# Fitting a minibinder to a bacterial DUF2237 protein

The target was a bacterial DUF2237 domain-containing protein, possibly a single domain of it. Its binding site consisted mostly of loops, which offered aromatic rings, charged side chains and exposed backbone. All structures and binding outcomes described here were computed, not measured.

Target sequence: MEMDESINVFGEALVGCGGDPVTGFFRDNKCNTSPQDVGSHTICIEASQQFLEFSRFKGNDLSTPRPEFNFDGIKPGDTWCLCAERWLEAYQGDRAPRVHLRKTHIKALEVVPIEILKKYALDLS

Starting minibinder, 89 residues: PSEKIVREVVDLLEEYGDAGGGPSLASLTNLVKYLYEKKGLSAEEIVDVLLEAKDRLSKTGSWYIFFEKMFGNDREKVRKLVKEVLEEL

Backbone model:
Amino acid sequence: MEMDESINVFGEALVGCGGDPVTGFFRDNKCNTSPQDVGSHTICIEASQQFLEFSRFKGNDLSTPRPEFNFDGIKPGDTWCLCAERWLEAYQGDRAPRVHLRKTHIKALEVVPIEILKKYALDLS
Amino acid sequence: PSEKIVREVVDLLEEYGDAGGGPSLASLTNLVKYLYEKKGLSAEEIVDVLLEAKDRLSKTGSWYIFFEKMFGNDREKVRKLVKEVLEEL
């Protein structure tokens, strides 16, 4: 399987998104992607309570454990490589979580403009 | 492949497949491990289950599209994936 170049939204080396819980399309704790990543798991978020409740309501339940997928659920404060369209959905519902731009893959920009992501950035000074 | 297990996998993927952020290499890998460790399937039985489940999934669903992109109907690609996952156990 061919991984797309590991580049963040600034054109720099992609920084890791987490380690507990383990995240990423490839289980490498980076928001890497490939042509097979239909969800575009490219946006590194910091989960908020409001986002997690919204996501469950919209059919993307990130809180309930799923042993079949070795998924323990995410809590507020956890980092996660979120599907780009799910982030956009949350933004349109005024419930988008904050993001780490240096940990967000440049492919996310195919779905969400950088100027929108910047409004939610945790890593701009 | 066991009809019961295939139905359980199809139901799982259609109902809970977006849990954890949608289909991914990670979630596919963990499903393979689950079928091996908890359901006791051999590597070849897991290959059979994945291909049969793909045939039954909604063609507009995320897991069908993901399986199509990952391996299509190529049994050798599925076998290679399953083998690689099980070798890491």

In the starting model, binder helix 1 lay against target Arg66, Glu68 and Phe69. A glycine-rich loop led into helix 2, which ran from target Phe25 back to Phe69, while helix 4 covered target Gln36 and Val38. Each variant carried substitutions in the best binder so far, called the parent.

## Helix 1, the loop and their neighbours

The first variant had phenylalanine in place of both Asp18 and Leu25, and threonine in place of Ala26. It came out behind the starting design in the prediction. Position 25 kept its contacts, and Thr26 added hydrogen bonds to the target backbone, but position 18 lost its salt bridge with target Arg86. That loss may have outweighed the new bonds.

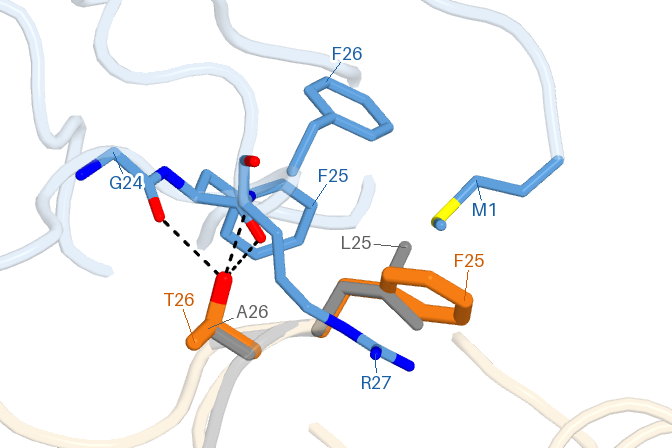
Phenylalanine in place of Leu25 and threonine in place of Ala26 (old side chains gray, new orange), with target Met1, Gly24, Phe25, Phe26 and Arg27 in blue. Only one of the repeated predictions is pictured each time, with dashes for its possible hydrogen bonds; only those that persist from model to model count as bonds in the text.

Serine in place of Ala19, with leucine in place of Phe67, came out ahead in the prediction, and this variant became the parent. Ala19 had rested on target Arg66, whereas serine only grazed it and nearby residues. Neither side chain at position 67 made steady target contact, so the contacts left the gain unexplained.

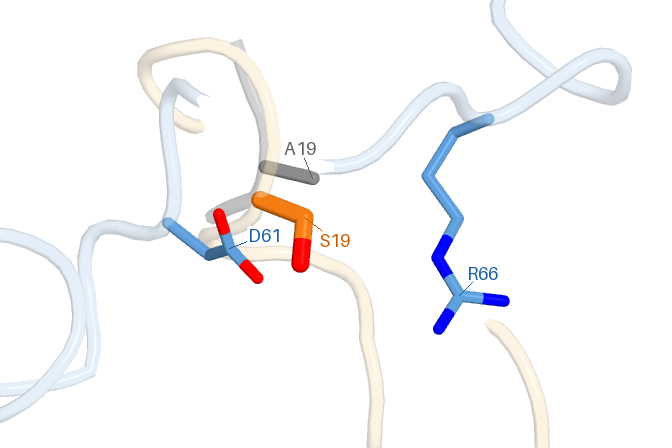
Serine in place of Ala19, beside target Asp61 and Arg66.

With tyrosine in place of Gly20, valine in place of Gly21 and leucine in place of Phe66, the next variant fell far behind in the prediction. The glycines' backbone hydrogen bonds to target Arg27, Asp61 and His41 disappeared, while Leu66 kept target Phe25 and exchanged Val38 for Gln36. Glycine permits unusual backbone angles, which tyrosine and valine may have been unable to adopt.

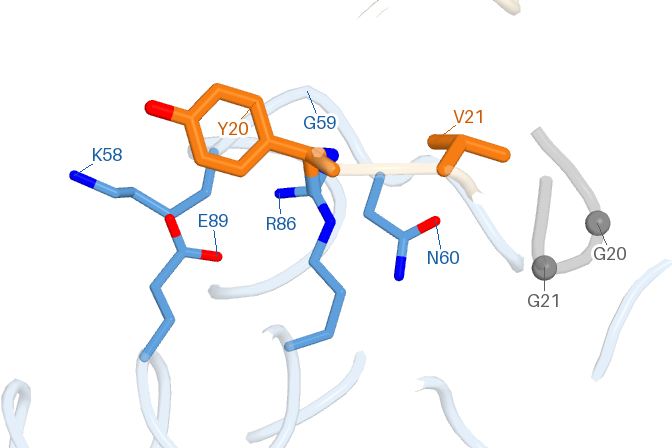
Tyrosine in place of Gly20 and valine in place of Gly21 near target Gly59, Asn60 and Arg86, with the old binder laid onto the new pose.

Aspartate in place of Ser19, asparagine in place of Phe66 and threonine in place of Lys69 together came out far behind in the prediction. Asp19 formed new hydrogen bonds with target Asn60, Trp80 and Cys83, and Thr69 still met target Gln36 and Val38. However, Asn66 lacked the ring's packing against target Phe25 and Val38, binder Gly21 lost its bond to target His41, and binder Trp63 left target Phe69. The added polar contacts apparently could not compensate.

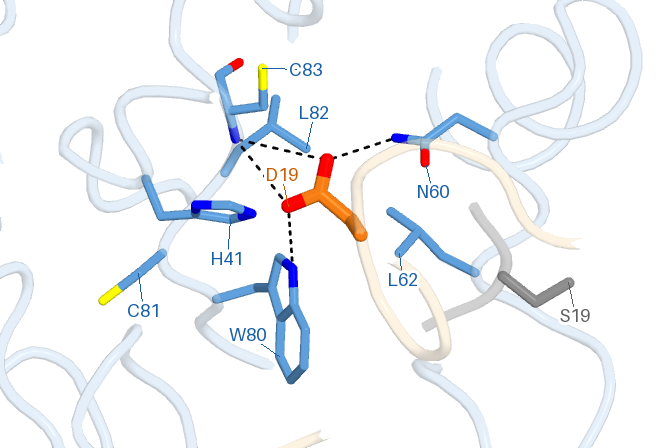
Aspartate in place of Ser19 near target Asn60, Leu62, Trp80 and Cys83, with the old binder laid onto the new pose.

## Helix 2 and the flanking helices

Threonine in place of Ser24 and tryptophan in place of Tyr34 came out about level with the parent in the prediction, and the variant was set aside. Threonine, larger by a methyl group, reached target His41 as well as Phe25. Tryptophan lay against target Glu68 as tyrosine had.

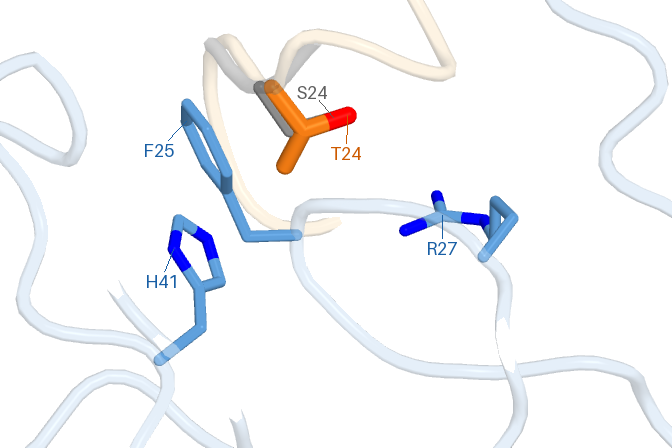
Threonine in place of Ser24, with target Phe25, Arg27 and His41.

A variant with glutamate in place of Ser27 and phenylalanine in place of Met70 finished far behind in the prediction. Position 27 still touched target Phe69, while position 70 kept target Met1 but lost Gln36. A charge beside an aromatic ring, or a rigid ring replacing flexible methionine, could each have been costly.

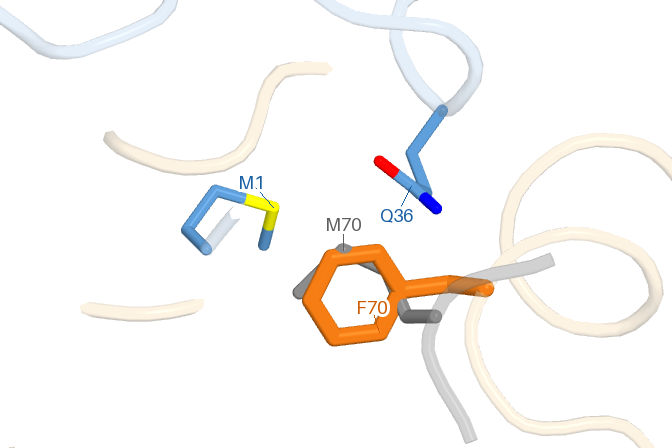
Phenylalanine in place of Met70, with target Met1 and Gln36.

Arginine in place of Glu14 and aspartate in place of Asn73 left the design behind the parent in the prediction. Neither position contacted the target steadily, before or after. Among several shifts elsewhere, binder Leu31 lost a backbone hydrogen bond with target Glu68 and gained contact with target Phe69, suggesting an indirect effect.

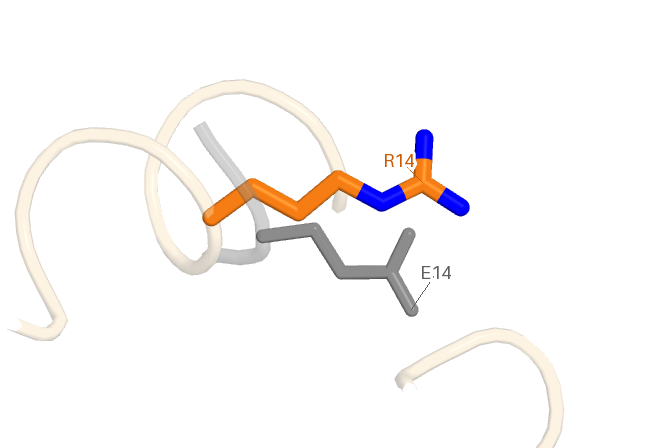
Arginine in place of Glu14, with no target residue close enough to draw.

The next variant combined asparagine in place of Tyr16, threonine in place of Ser24 and glycine in place of Phe66, and came out far behind in the prediction. Asn16 added a hydrogen bond to target Arg66, and Thr24 again reached target His41. Glycine, however, lost target Phe25 and scarcely met Val38. Removing the ring and putting a flexible residue into helix 4 was the likeliest cause.

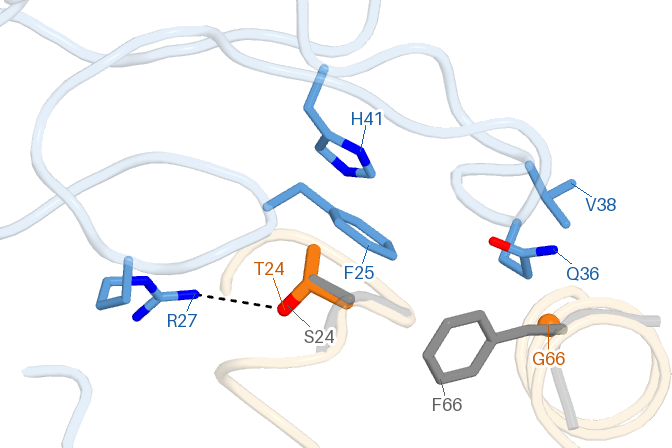
Threonine in place of Ser24 and glycine in place of Phe66, with target Phe25, Gln36, Val38 and His41.

## Around the target's Arg66–Phe71 loop

Glycine in place of Leu13, paired with tyrosine in place of Lys69, came out far behind in the prediction. The binder could not be placed reliably on the target. In the parent, Leu13 had touched target Phe69, and Lys69 had lain along target Gln36 and Val38, so two separate patches may have been disturbed at once.

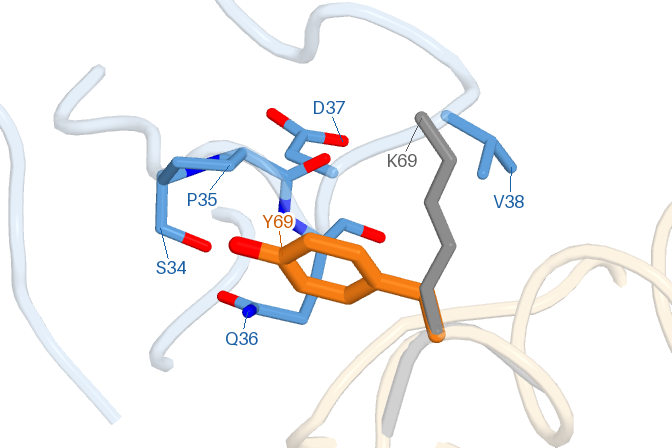
Tyrosine in place of Lys69 near target Pro35, Gln36 and Val38, with the variant laid onto the earlier design's pose.

Proline in place of Gly21, phenylalanine in place of Leu31 and tryptophan in place of Tyr34 came out ahead in the prediction, and all three were carried forward. Pro21 kept the backbone hydrogen bond to target His41 and added packing against target Leu62 and Phe71. Its ring may have held the loop in a suitable shape, which the earlier valine would not have enforced. Phe31 traded a backbone bond with target Glu68 for packing against Glu68 and Phe69, while Trp34 stayed on that glutamate.

Elsewhere, binder Glu15 gained a salt bridge with target Arg66 as binder Asp18 lost its own with target Arg86. No single substitution could be credited with the gain.

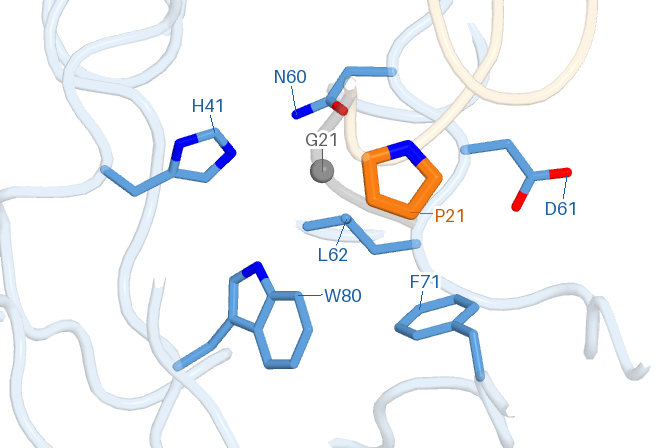
Proline in place of Gly21, with target His41, Leu62, Phe71 and Trp80.

With lysine in place of Leu13 and aspartate in place of Glu15, the design dropped far behind its new parent in the prediction. No trustworthy arrangement of the complex emerged. Lysine put a charge where leucine had met target Phe69, and aspartate may have been too short to preserve the salt bridge with target Arg66.

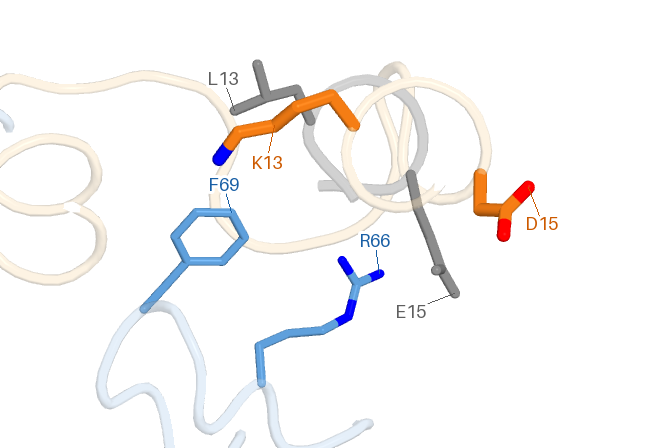
Lysine in place of Leu13 and aspartate in place of Glu15, with target Arg66 and Phe69.

Isoleucine in place of Gly20 and tyrosine in place of Met70 came out far behind in the prediction, with the binder's placement uncertain. Gly20 had shared a backbone hydrogen bond with target Gly59, and Met70 had fitted against target Met1 and Gln36. Bulkier side chains plausibly suited one or both positions poorly.

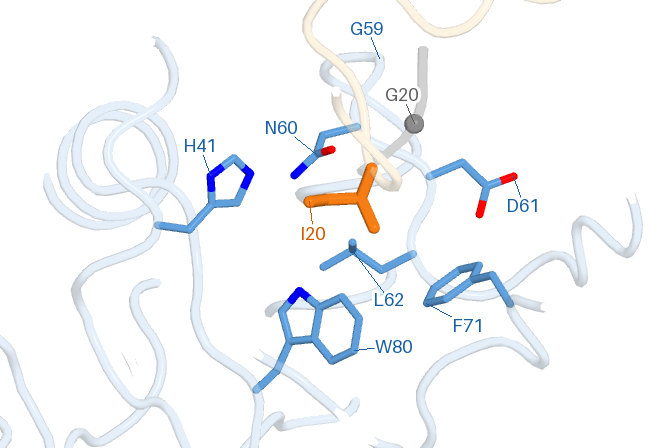
Isoleucine in place of Gly20, with target Gly59, Asn60, Asp61 and Leu62.

## Around target Phe25, Val38 and His41

Threonine in place of Ser24, now with arginine in place of Ile65, came out ahead in the prediction and gave the next parent. Thr24 kept target Phe25 and added His41, whereas Arg65 only brushed target Val38, against which isoleucine had packed. The threonine may have helped, but it had made the same contacts in a variant that merely drew level, so the gain could not be assigned to it alone.

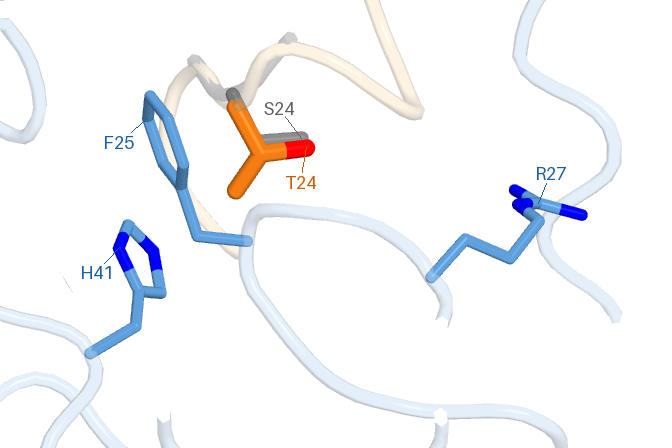
Threonine in place of Ser24, beside target Phe25, Arg27 and His41.

A variant carrying isoleucine in place of Gly20 and serine in place of Thr24 landed far behind in the prediction. Ile20 touched target Phe69 but lost the backbone bond with Gly59. Binder Ser24 no longer reached target His41, and binder Glu15 lost its salt bridge with target Arg66. Since earlier parents had tolerated Ser24, distortion of the loop by isoleucine seemed the larger problem.

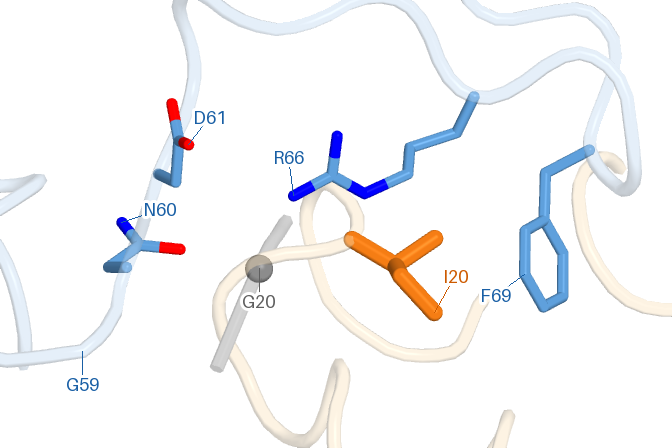
Isoleucine in place of Gly20, with target Gly59, Asp61, Arg66 and Phe69.

Phenylalanine in place of Leu25 and valine in place of Phe66 put the design far behind in the prediction. Position 25 again kept its contacts. Binder Phe66 had spanned target Phe25, Gln36 and Val38, but valine reached only Val38, suggesting that this position needed size as well as hydrophobicity.

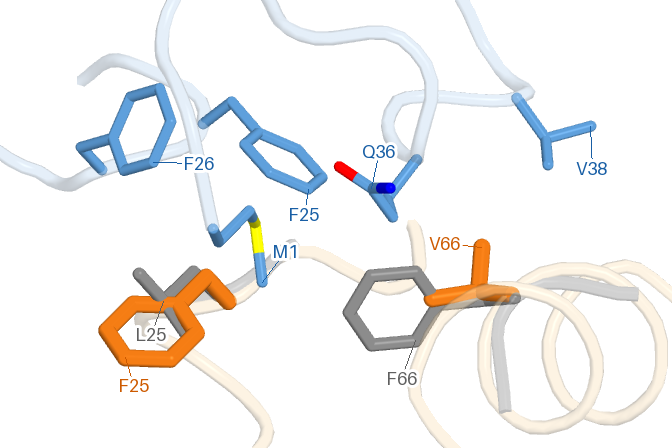
Phenylalanine in place of Leu25 and valine in place of Phe66, with target Met1, Phe25, Phe26, Gln36 and Val38.

Alanine in place of Arg65, together with glycine in place of Lys69, came out behind in the prediction. Position 65 remained at the fringe of target Val38. Glycine gave up the lysine's hydrogen bond to the backbone of target Pro35 and its packing along Gln36 and Val38, probably the more important change.

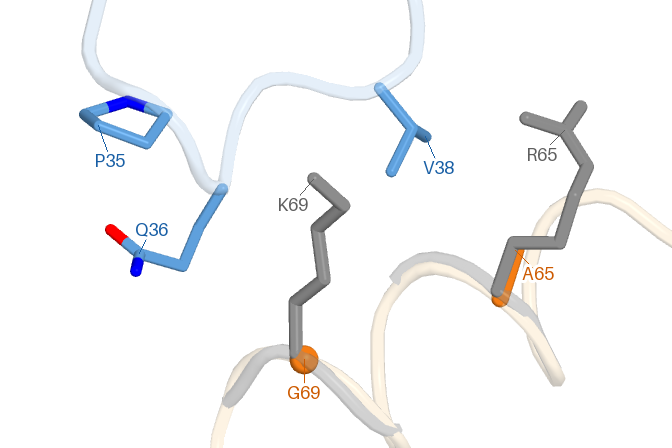
Alanine in place of Arg65 and glycine in place of Lys69, with target Pro35, Gln36 and Val38.

Histidine in place of Thr24, glutamine in place of Phe31 and alanine in place of Trp34 came out far behind in the prediction. The model found no dependable way to seat this binder. Two rings that had covered target Glu68, one also meeting Phe69, were gone, and histidine may have crowded target Phe25 and His41.

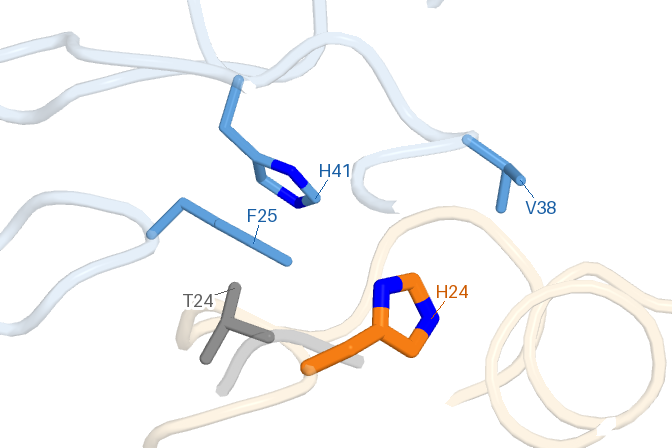
Histidine in place of Thr24, with target Phe25, Val38 and His41.

## The whole interface

The best design was the last parent, which came out far ahead of the start in the prediction and had a confidently modelled interface. It differed from the start by Ser19, Pro21, Thr24, Phe31, Trp34, Arg65 and Leu67.

Final sequence: PSEKIVREVVDLLEEYGDSGPGPTLASLTNFVKWLYEKKGLSAEEIVDVLLEAKDRLSKTGSWYRFLEKMFGNDREKVRKLVKEVLEEL

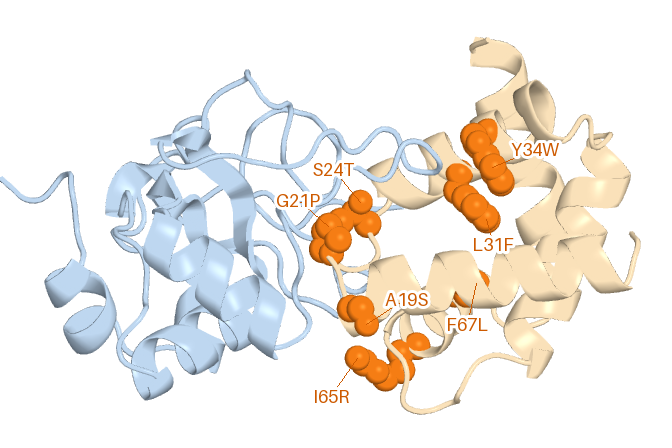
The final complex, with the target pale blue, the binder pale orange and side chains that differ from the start as orange spheres.

The predictions favored a binder that covered two hydrophobic patches. Around target Phe69 and neighbouring Glu68, this meant leucines at binder positions 12 and 13 and aromatic rings at 16, 31, 34 and 63. Binder Asn30 added a hydrogen bond to the target backbone, and binder Glu15 paired with target Arg66. Around target Met1, Phe25, Gln36 and Val38, it meant binder Leu25, a large ring at 66, the long side chain of Lys69 and flexible Met70, with the backbone of binder residues 25 and 26 bonded to that of target Phe25.

In the connecting loop, the predictions favored glycine at 20, proline at 21 and threonine at 24, fitted against target Gly59, Leu62 and His41. They argued against adding bulk at binder position 20, shrinking Phe66, putting glycine or lysine at 13, or placing a ring at 70. Every variant with such a substitution came out far behind in the prediction, although each also carried other changes, and extra hydrogen bonds elsewhere did not rescue those that had lost the ring at 66.